# Mutating a minibinder against osmotically inducible protein C

The starting design was a 69-residue minibinder with three strands and a helix, modelled against osmotically inducible protein C from Actinomycetes.

Target sequence: MHIGSESVEGVFTPGELLKIALAACTGMSSDVPLSRRLGDDYSATVEVSGTADRENELYPELNEILRVDLSAMDPEAQQRLLTVVERAIDKVCTVGRTLKAGTAINLDIDVDA

Starting design: MLKVAFLYLYNGGYLIPVLILAFGDLVAVYFFRGGIPEDSEEVKEAIRRFEEEAEEAAEEAEEEEEEEQ

Predicted structure:
């Protein structure tokens, strides 16, 4: 693929996959309220950024930006939609809610013995 | 290095094609709810804009590092 710079298709780090999962979850959680107002053919983008803390090997902060063109709506309708979208993401996005909770992870290393 | 993937996300009986871009600490997922246009100009513009944002983010990080030193 030739898009102005070199690219590597389908080769992601685990940290990138974490950000992809969060972005995908946010976008899908917003789809019902957005499609109800914009129709079934709208476009949107979710960006996720965050620098790893290499000392502690974690992301202390992840930032999301949802981008969608609402210019065809009047300002009051836009504001109502944004409120509904924010509530939907907050209640429905399992990935985001899991990260916010700091979910317990239990590891068992099973060896053939 | 810019990383690109196309795939479908499935949720409750529908598929949404997405373009996934990654560069540095920035990831973007572009949702094409109605399908990816036959003319890929929208895809090309999305990639161009993402590269621009990633470069801007890298410049801001350098400026913050200089100010802290």
């Amino acid at each position: 693929m030739h898009i102005g710079s070199e690219s590597v298709e389908g080769v992601f780090t685990p940290g990138e996959l974490l950000k992809i999962a969060l972005a995908a979850c946010t976008g899908m959680s917003s789809d019902v309220p957005l499609s109800r107002r914009l129709g079934d053919d709208y476009s949107a983008t979710v960006e996720v950024s965050g620098t790893a803390d290499r000392e502690n090997e974690l992301y202390p902060e992840l930032n999301e930006i949802l981008r969608v063109d609402l210019s065809a709506m009047d300002p009051e309708a836009q504001q109502r939609l944004l409120t509904v979208v924010e509530r939907a993401i907050d209640k429905v996005c399992t990935v985001g809610r899991t990260l916010k909770a700091g979910t317990a992870i239990n590891l068992d290393i099973d060896v053939d013995a | 290095m810019l990383k690109v993937a196309f795939l479908y996300l499935y949720n409750g009986g529908y598929l949404i094609p997405v373009l996934i871009l990654a560069f540095g600490d920035l990831v973007a997922v572009y949702f094409f709810r109605g399908g990816i246009p036959e003319d890929s100009e929208e895809v090309k513009e999305a990639i161009r804009r993402f590269e621009e944002e990633a470069e801007e983010a890298a410049e801001e990080a350098e400026e913050e590092e200089e100010e802290e030193q």

The binder's first strand paired with the target backbone at V8 and G10, and its third strand ran along target Y42 to V48. Between these edges, its nonpolar side chains covered target F12 and a helical surface including I20, A23, A24 and M28.

All structures and binding effects here are model predictions, and experiments might show otherwise. Each mutant was compared with the template, the best design up to that point. Residues belong to the binder unless marked as the target's.

## V4->R

With V4->R, computed binding went up. Valine in this first-strand position had offered only a backbone hydrogen bond to target G10. Arginine kept it, added backbone pairing with target V8, hydrogen-bonded to target S7 and formed a salt bridge with target E9. A long, positive side chain apparently suited this polar, acidic edge. The mutant became the template.

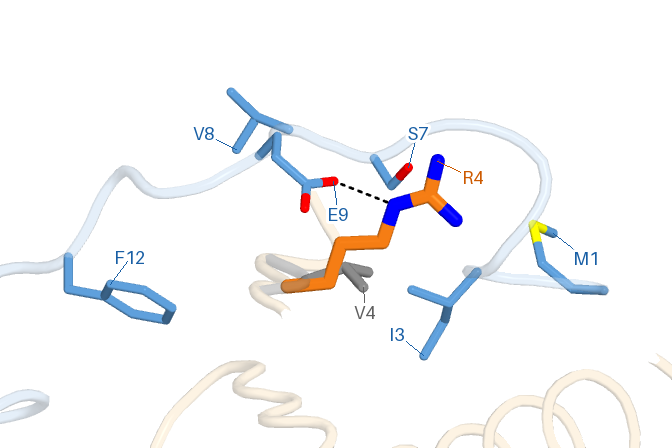
V4->R near target S7, V8 and E9, with the old side chain gray, the new one orange and target residues blue. In every panel, a dashed line is a polar contact in that particular model; the description keeps to bonds found in a majority of the models.

## R4->M/Y10->M/F32->H

The R4->M/Y10->M/F32->H mutant was predicted to bind worse. Methionine preserved the backbone pairing at position 4 but lost arginine's bonds to target S7 and E9, a plausible cost. Position 10 stayed marginal to the interface, while H32 gained a hydrogen bond to target D41.

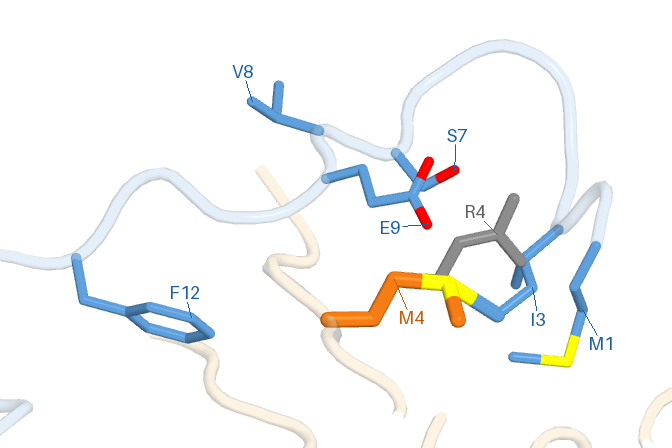
R4->M beside target S7, V8 and E9.

## G24->A

G24->A lowered computed binding. Both residues only grazed target E16, so their own contacts do not explain this. Glycine allows loop conformations that alanine disfavors, which may have mattered; elsewhere, M1 and L2 lost contacts with target S7 and V8.

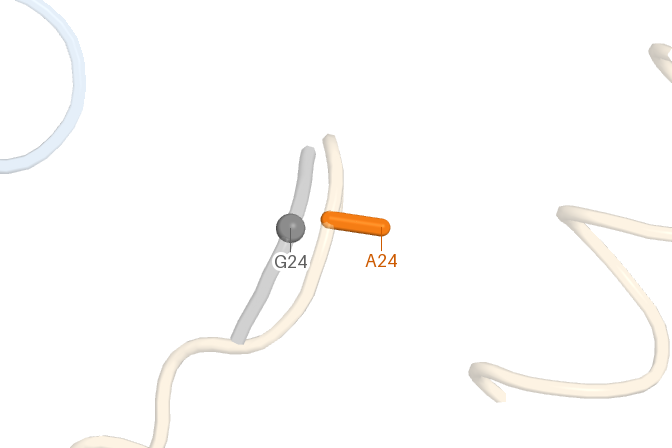
G24->A, with no target residue close enough to be drawn.

## M1->H/R4->A

Computed binding fell with M1->H/R4->A. M1 had rested against target S7 and V8, whereas histidine found no steady partner. Alanine lost arginine's side-chain interactions and its backbone pairing, suggesting that the first strand's edge had loosened.

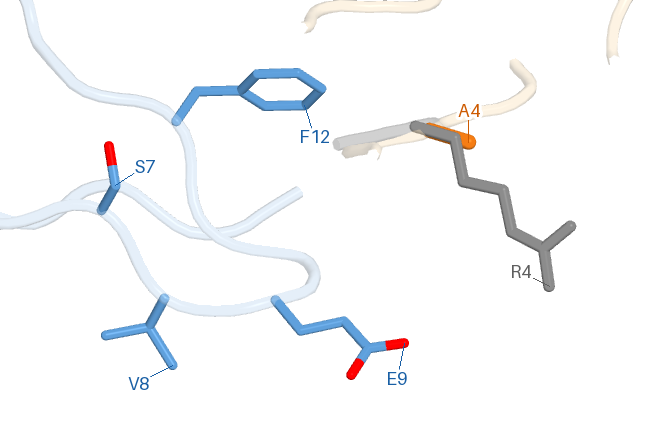
R4->A with target S7, V8, E9 and F12.

## L9->E/D25->T

L9->E/D25->T was predicted to bind far worse, and the mutant could not be placed reliably on the target. L9 had covered target A24 and M28, a nonpolar patch where burying glutamate would probably be costly. D25 had anchored a loop to target K19, G50 and T51. Either mutation could have been responsible.

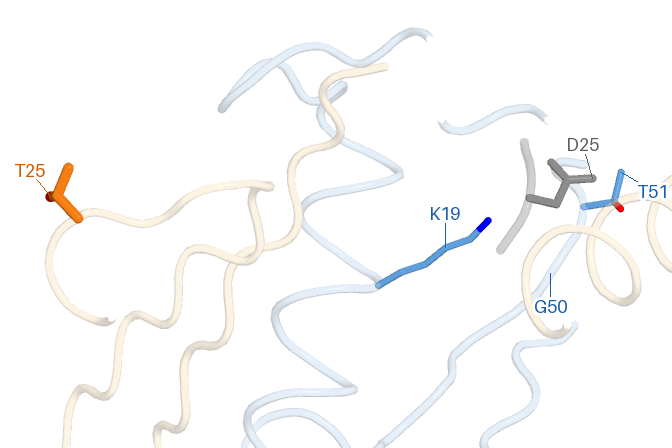
D25->T, laid onto the earlier design's pose, near target K19, G50 and T51.

## K3->V/I16->F/E53->R

For K3->V/I16->F/E53->R, the prediction was worse binding. Valine still touched target F12 but could not replace lysine's salt bridge with target E16. F16, in the second strand, kept contact with target M28 and reached target D31. On the helix, R53 traded a salt bridge with target R67 for one with target E47. Losing the lysine's charge pairing was one possible cause.

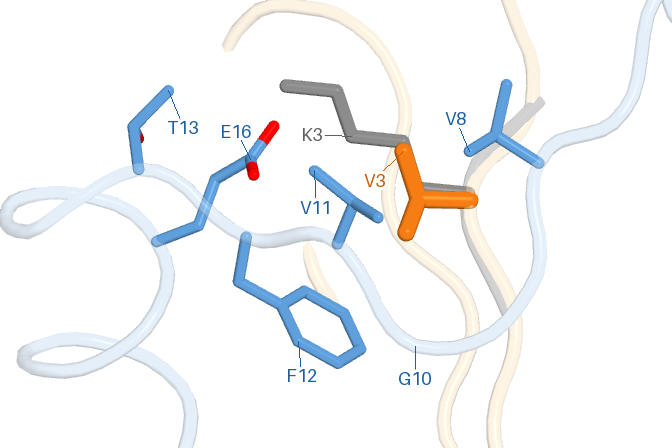
K3->V among target V8, V11, F12 and E16.

## Y10->D/Y30->K/E53->R

Y10->D/Y30->K/E53->R raised computed binding. Position 10 still only brushed target M28, and K30 gave up tyrosine's packing against target T45. Where E53 had paired with target R67 and sat near the like-charged target E47, R53 reversed the arrangement and also lay against that glutamate. This may have helped, though the same mutation had appeared in the preceding, poorer mutant and was never tested alone. All three mutations entered the template.

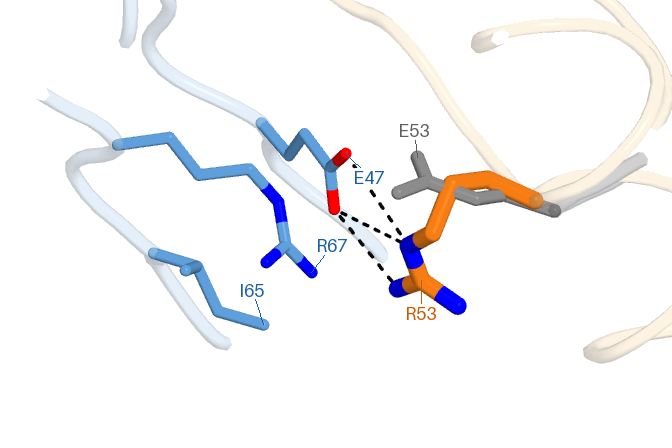
E53->R beside target E47, I65 and R67.

## L9->P/D10->N/K30->I

Computed binding dropped sharply with L9->P/D10->N/K30->I. Proline lost leucine's hold on target A24 and M28 and, lacking a backbone NH, probably disturbed the strand. N10 remained peripheral, and I30 gained contact with target T45. Position 9 was the likeliest source of the loss.

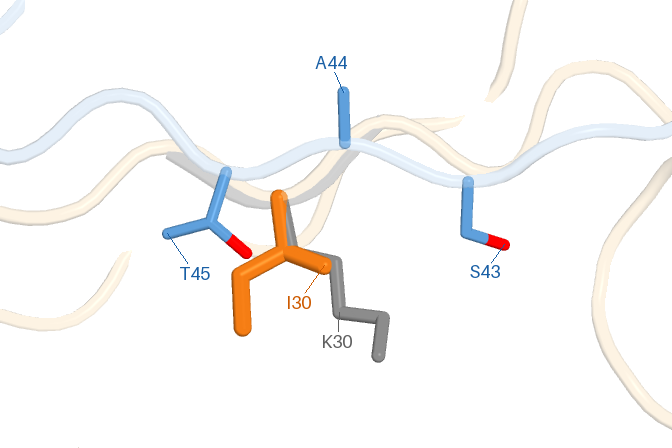
K30->I with target S43, A44 and T45.

## R4->V/K30->Y

R4->V/K30->Y, which restored two starting residues, was predicted to bind worse. Y30 again leaned on target T45. Position 4 paired with the backbone of target V8 and G10 both before and after, and arginine showed no steady side-chain contact in this template. The contacts therefore do not explain the decline, though it agreed with the earlier preference for arginine.

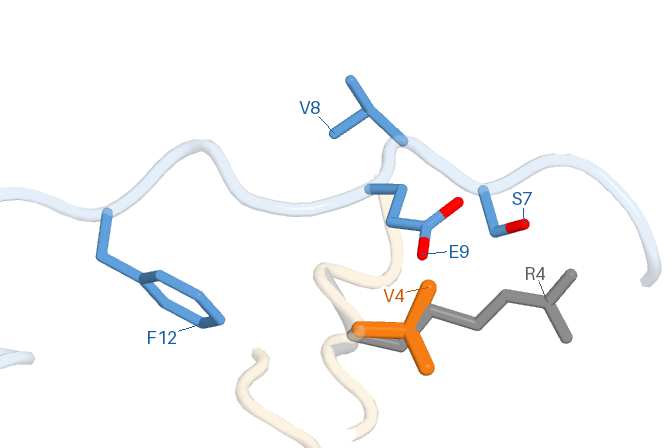
R4->V near target S7, V8 and E9.

## R4->N/F32->R/R53->I

The R4->N/F32->R/R53->I mutant was predicted to bind far worse. N4 kept the backbone pairing and hydrogen-bonded to target S7, while R32 gained a salt bridge with target D41. I53 still touched target E47 but lost the salt bridge, and F31 lost contact with target A24. Those losses, or the removal of positive charge near target E9, may have outweighed the new polar bonds.

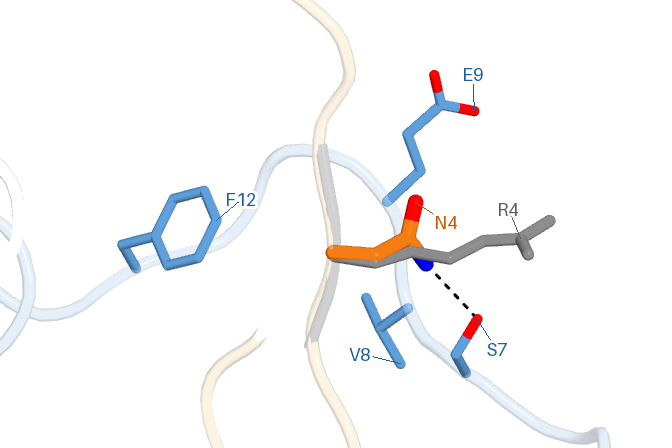
R4->N alongside target S7, V8 and E9.

## N11->R/Y14->K/V29->Y

Computed binding went down steeply with N11->R/Y14->K/V29->Y. R11 exchanged contact with target M28 for a salt bridge with target D31, and K14 hydrogen-bonded to the backbone of target D40. In the third strand, tyrosine extended valine's contact with target A23 to target A24. Its ring may have crowded this closely fitted surface, since L2 also lost its pairing with target V8.

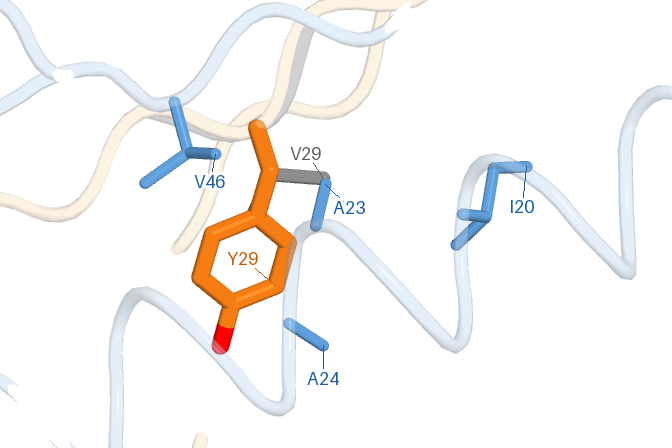
V29->Y against target I20, A23, A24 and V46.

## K3->E/R4->M

K3->E/R4->M was predicted to bind worse. E3 hydrogen-bonded to the backbone of target V11 but lost the salt bridge with target E16, and both M4 and L2 lost their pairing with target V8. Replacing two positive residues with an acidic and a neutral one probably suited this acidic region poorly.

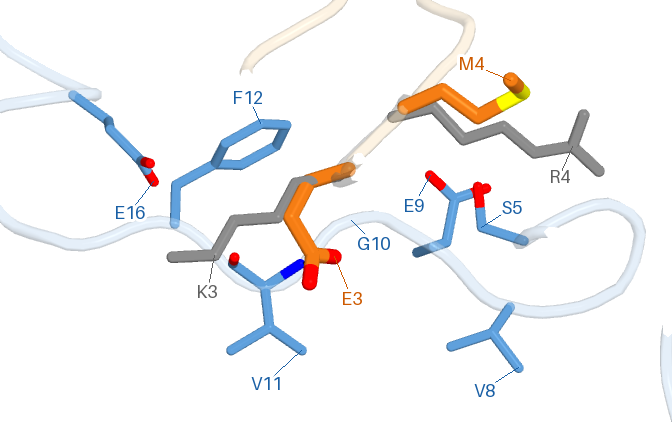
K3->E/R4->M near target V8, E9, V11, F12 and E16.

## K30->T/P37->E

Computed binding rose with K30->T/P37->E. Lysine had only skimmed target S43 to T45, whereas threonine hydrogen-bonded to target T45. Threonine also favors strands, so it may have steadied this paired edge. Loop position 37 had no lasting target contact either way, although an indirect contribution remained possible. Both mutations were carried into the template.

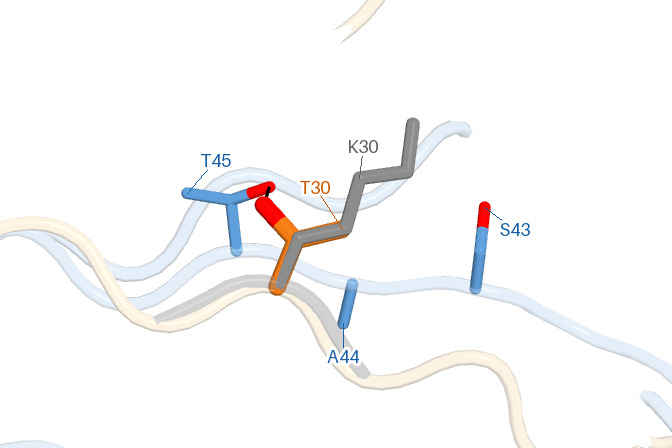
K30->T beside target S43, A44 and T45.

## M1->H/A5->E/T30->K

For M1->H/A5->E/T30->K, computed binding went down. H1 retained contact with target V8 but not target S7. E5 kept alanine's contact with target F12 and hydrogen-bonded to the backbone of target G10, but brought a charge beside an aromatic ring. K30 touched target T45 without threonine's hydrogen bond. Each could have contributed.

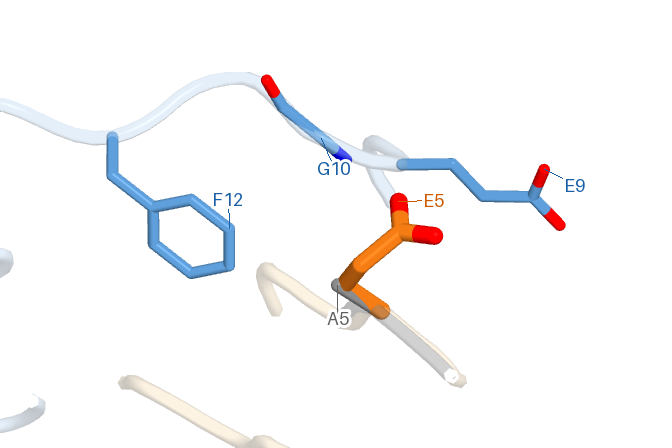
A5->E near target E9, G10 and F12.

## D10->E/T30->F

D10->E/T30->F was predicted to bind much worse. Position 10 stayed at the fringe of target M28, while phenylalanine replaced the hydrogen bond to target T45 with simple packing. M1 and L2 also lost contacts with target S7 and V8. The result was consistent with position 30 preferring a small polar residue.

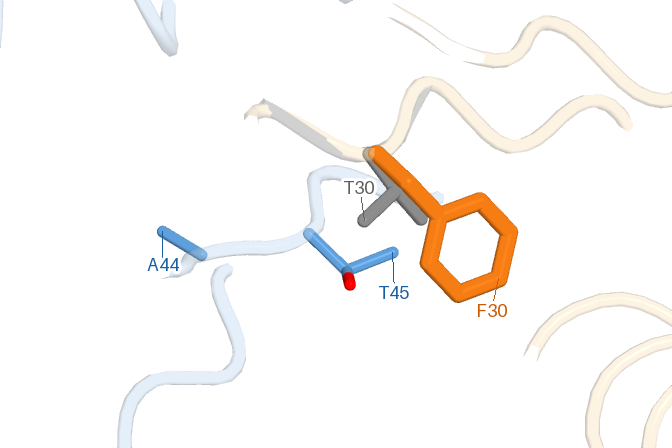
T30->F next to target A44 and T45.

## V29->T

V29->T alone sent computed binding far down. Threonine kept the backbone bond to target V46 but lost valine's contact with target A23, and the binder's N-terminus slipped from target S7 and V8. The two residues are nearly identical in shape, so placing a hydroxyl in a nonpolar site was the likely penalty.

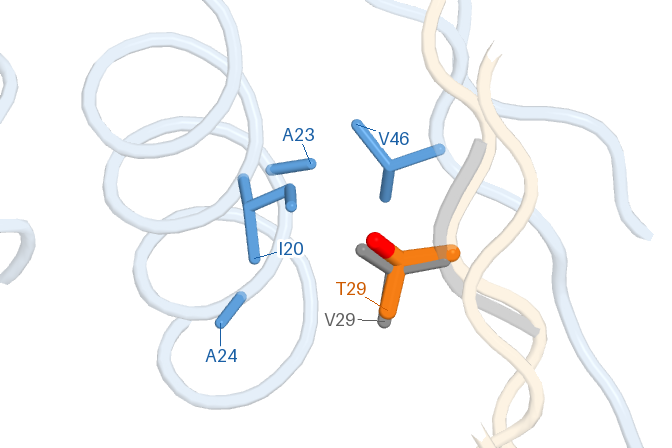
V29->T among target I20, A23, A24 and V46.

## D25->H/E51->W

Much worse binding was predicted for D25->H/E51->W. H25 preserved the backbone bonds to target K19 and G50, but lost aspartate's hydrogen bond to target T51 and its packing against target G50. Helix position 51 had no steady target contact before or after. The loop may have needed the compact aspartate, though tryptophan could have acted indirectly.

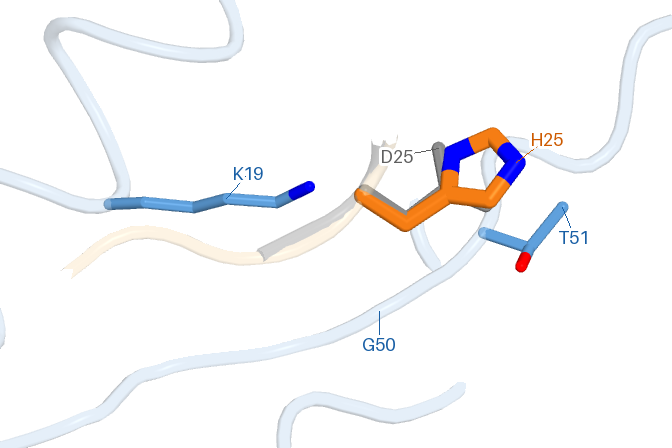
D25->H with target K19, G50 and T51.

## R4->G/F32->N/E51->S

With R4->G/F32->N/E51->S, computed binding fell a long way. Glycine lost arginine's contacts with target S7 and E9 and its pairing with target V8, and its flexibility probably weakened the strand. N32, like phenylalanine, made only glancing contact around target Y42, and S51 had no steady partner.

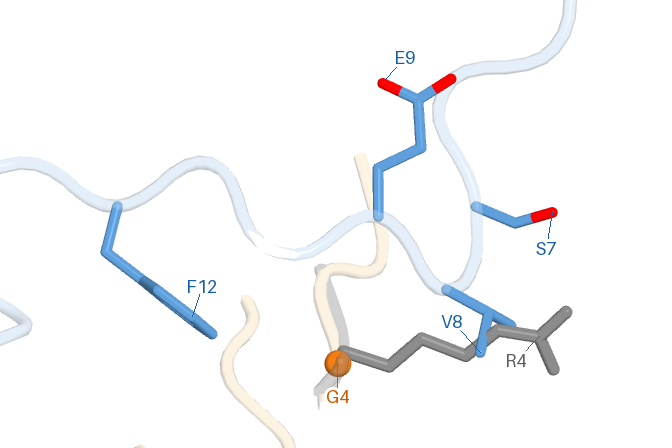
R4->G beside target S7, V8 and E9.

## M1->E/V27->K/E51->G

The M1->E/V27->K/E51->G mutant was predicted to bind worse. E1 lost methionine's contacts with target S7 and V8. K27 gave up valine's contact with target I20 and put a positive charge near target K19, a likely mismatch, while D25 lost its backbone bond to target G50. G51 hardly reached the target but may have destabilized the helix.

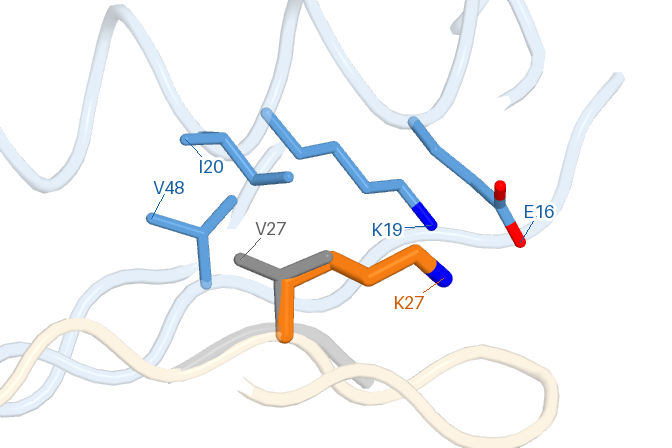
V27->K near target E16, K19, I20 and V48.

## The final design

The best design combined V4->R/Y10->D/Y30->T/P37->E/E53->R. It was predicted to bind far better than the starting design, with a confidently modelled interface.

Final sequence: MLKRAFLYLDNGGYLIPVLILAFGDLVAVTFFRGGIEEDSEEVKEAIRRFEERAEEAAEEAEEEEEEEQ

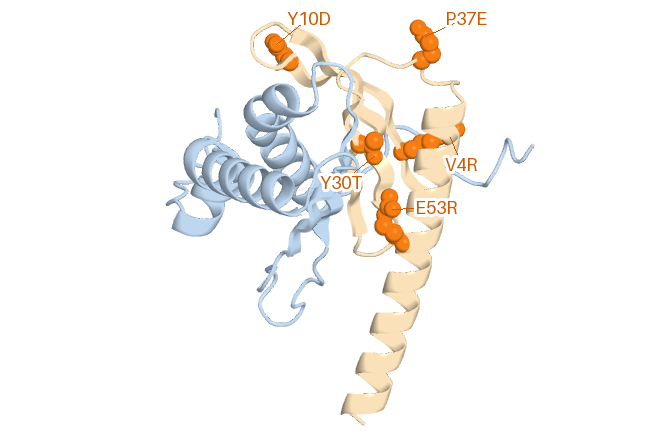
The final complex, with the target pale blue, the binder pale orange and side chains that differ from the start as orange spheres.

## What the predictions favor

The predictions favored backbone pairing along both edges of the binder's sheet: L2 and R4 with target V8 and G10, and V27, V29 and F31 with target V48, V46 and A44. Between them, they favored a nonpolar face, with A5, I20 and A22 over target F12, and L9, V27, V29 and F31 against the target helix. Valine at position 29 had direct support, since even threonine was strongly disfavored.

Around that core, the preferred side chains complemented their neighbors. Arginine at position 4, near target S7 and E9, was the only gain isolated by a single mutation. Combined mutants also pointed to lysine at 3 for target E16, aspartate at 25 for target T51, threonine at 30 for target T45 and, less clearly, arginine at 53 for target E47. R33 bridged target D31 and D40 in both the starting and final designs but was never varied.

The predictions argued for keeping glycine at 24 and for avoiding polar or charged residues in the nonpolar face, bulky rings at 29 and 30, and proline or glycine substitutions in the first strand. New salt bridges at the rim did not ensure better computed binding when packing or strand pairing was lost elsewhere.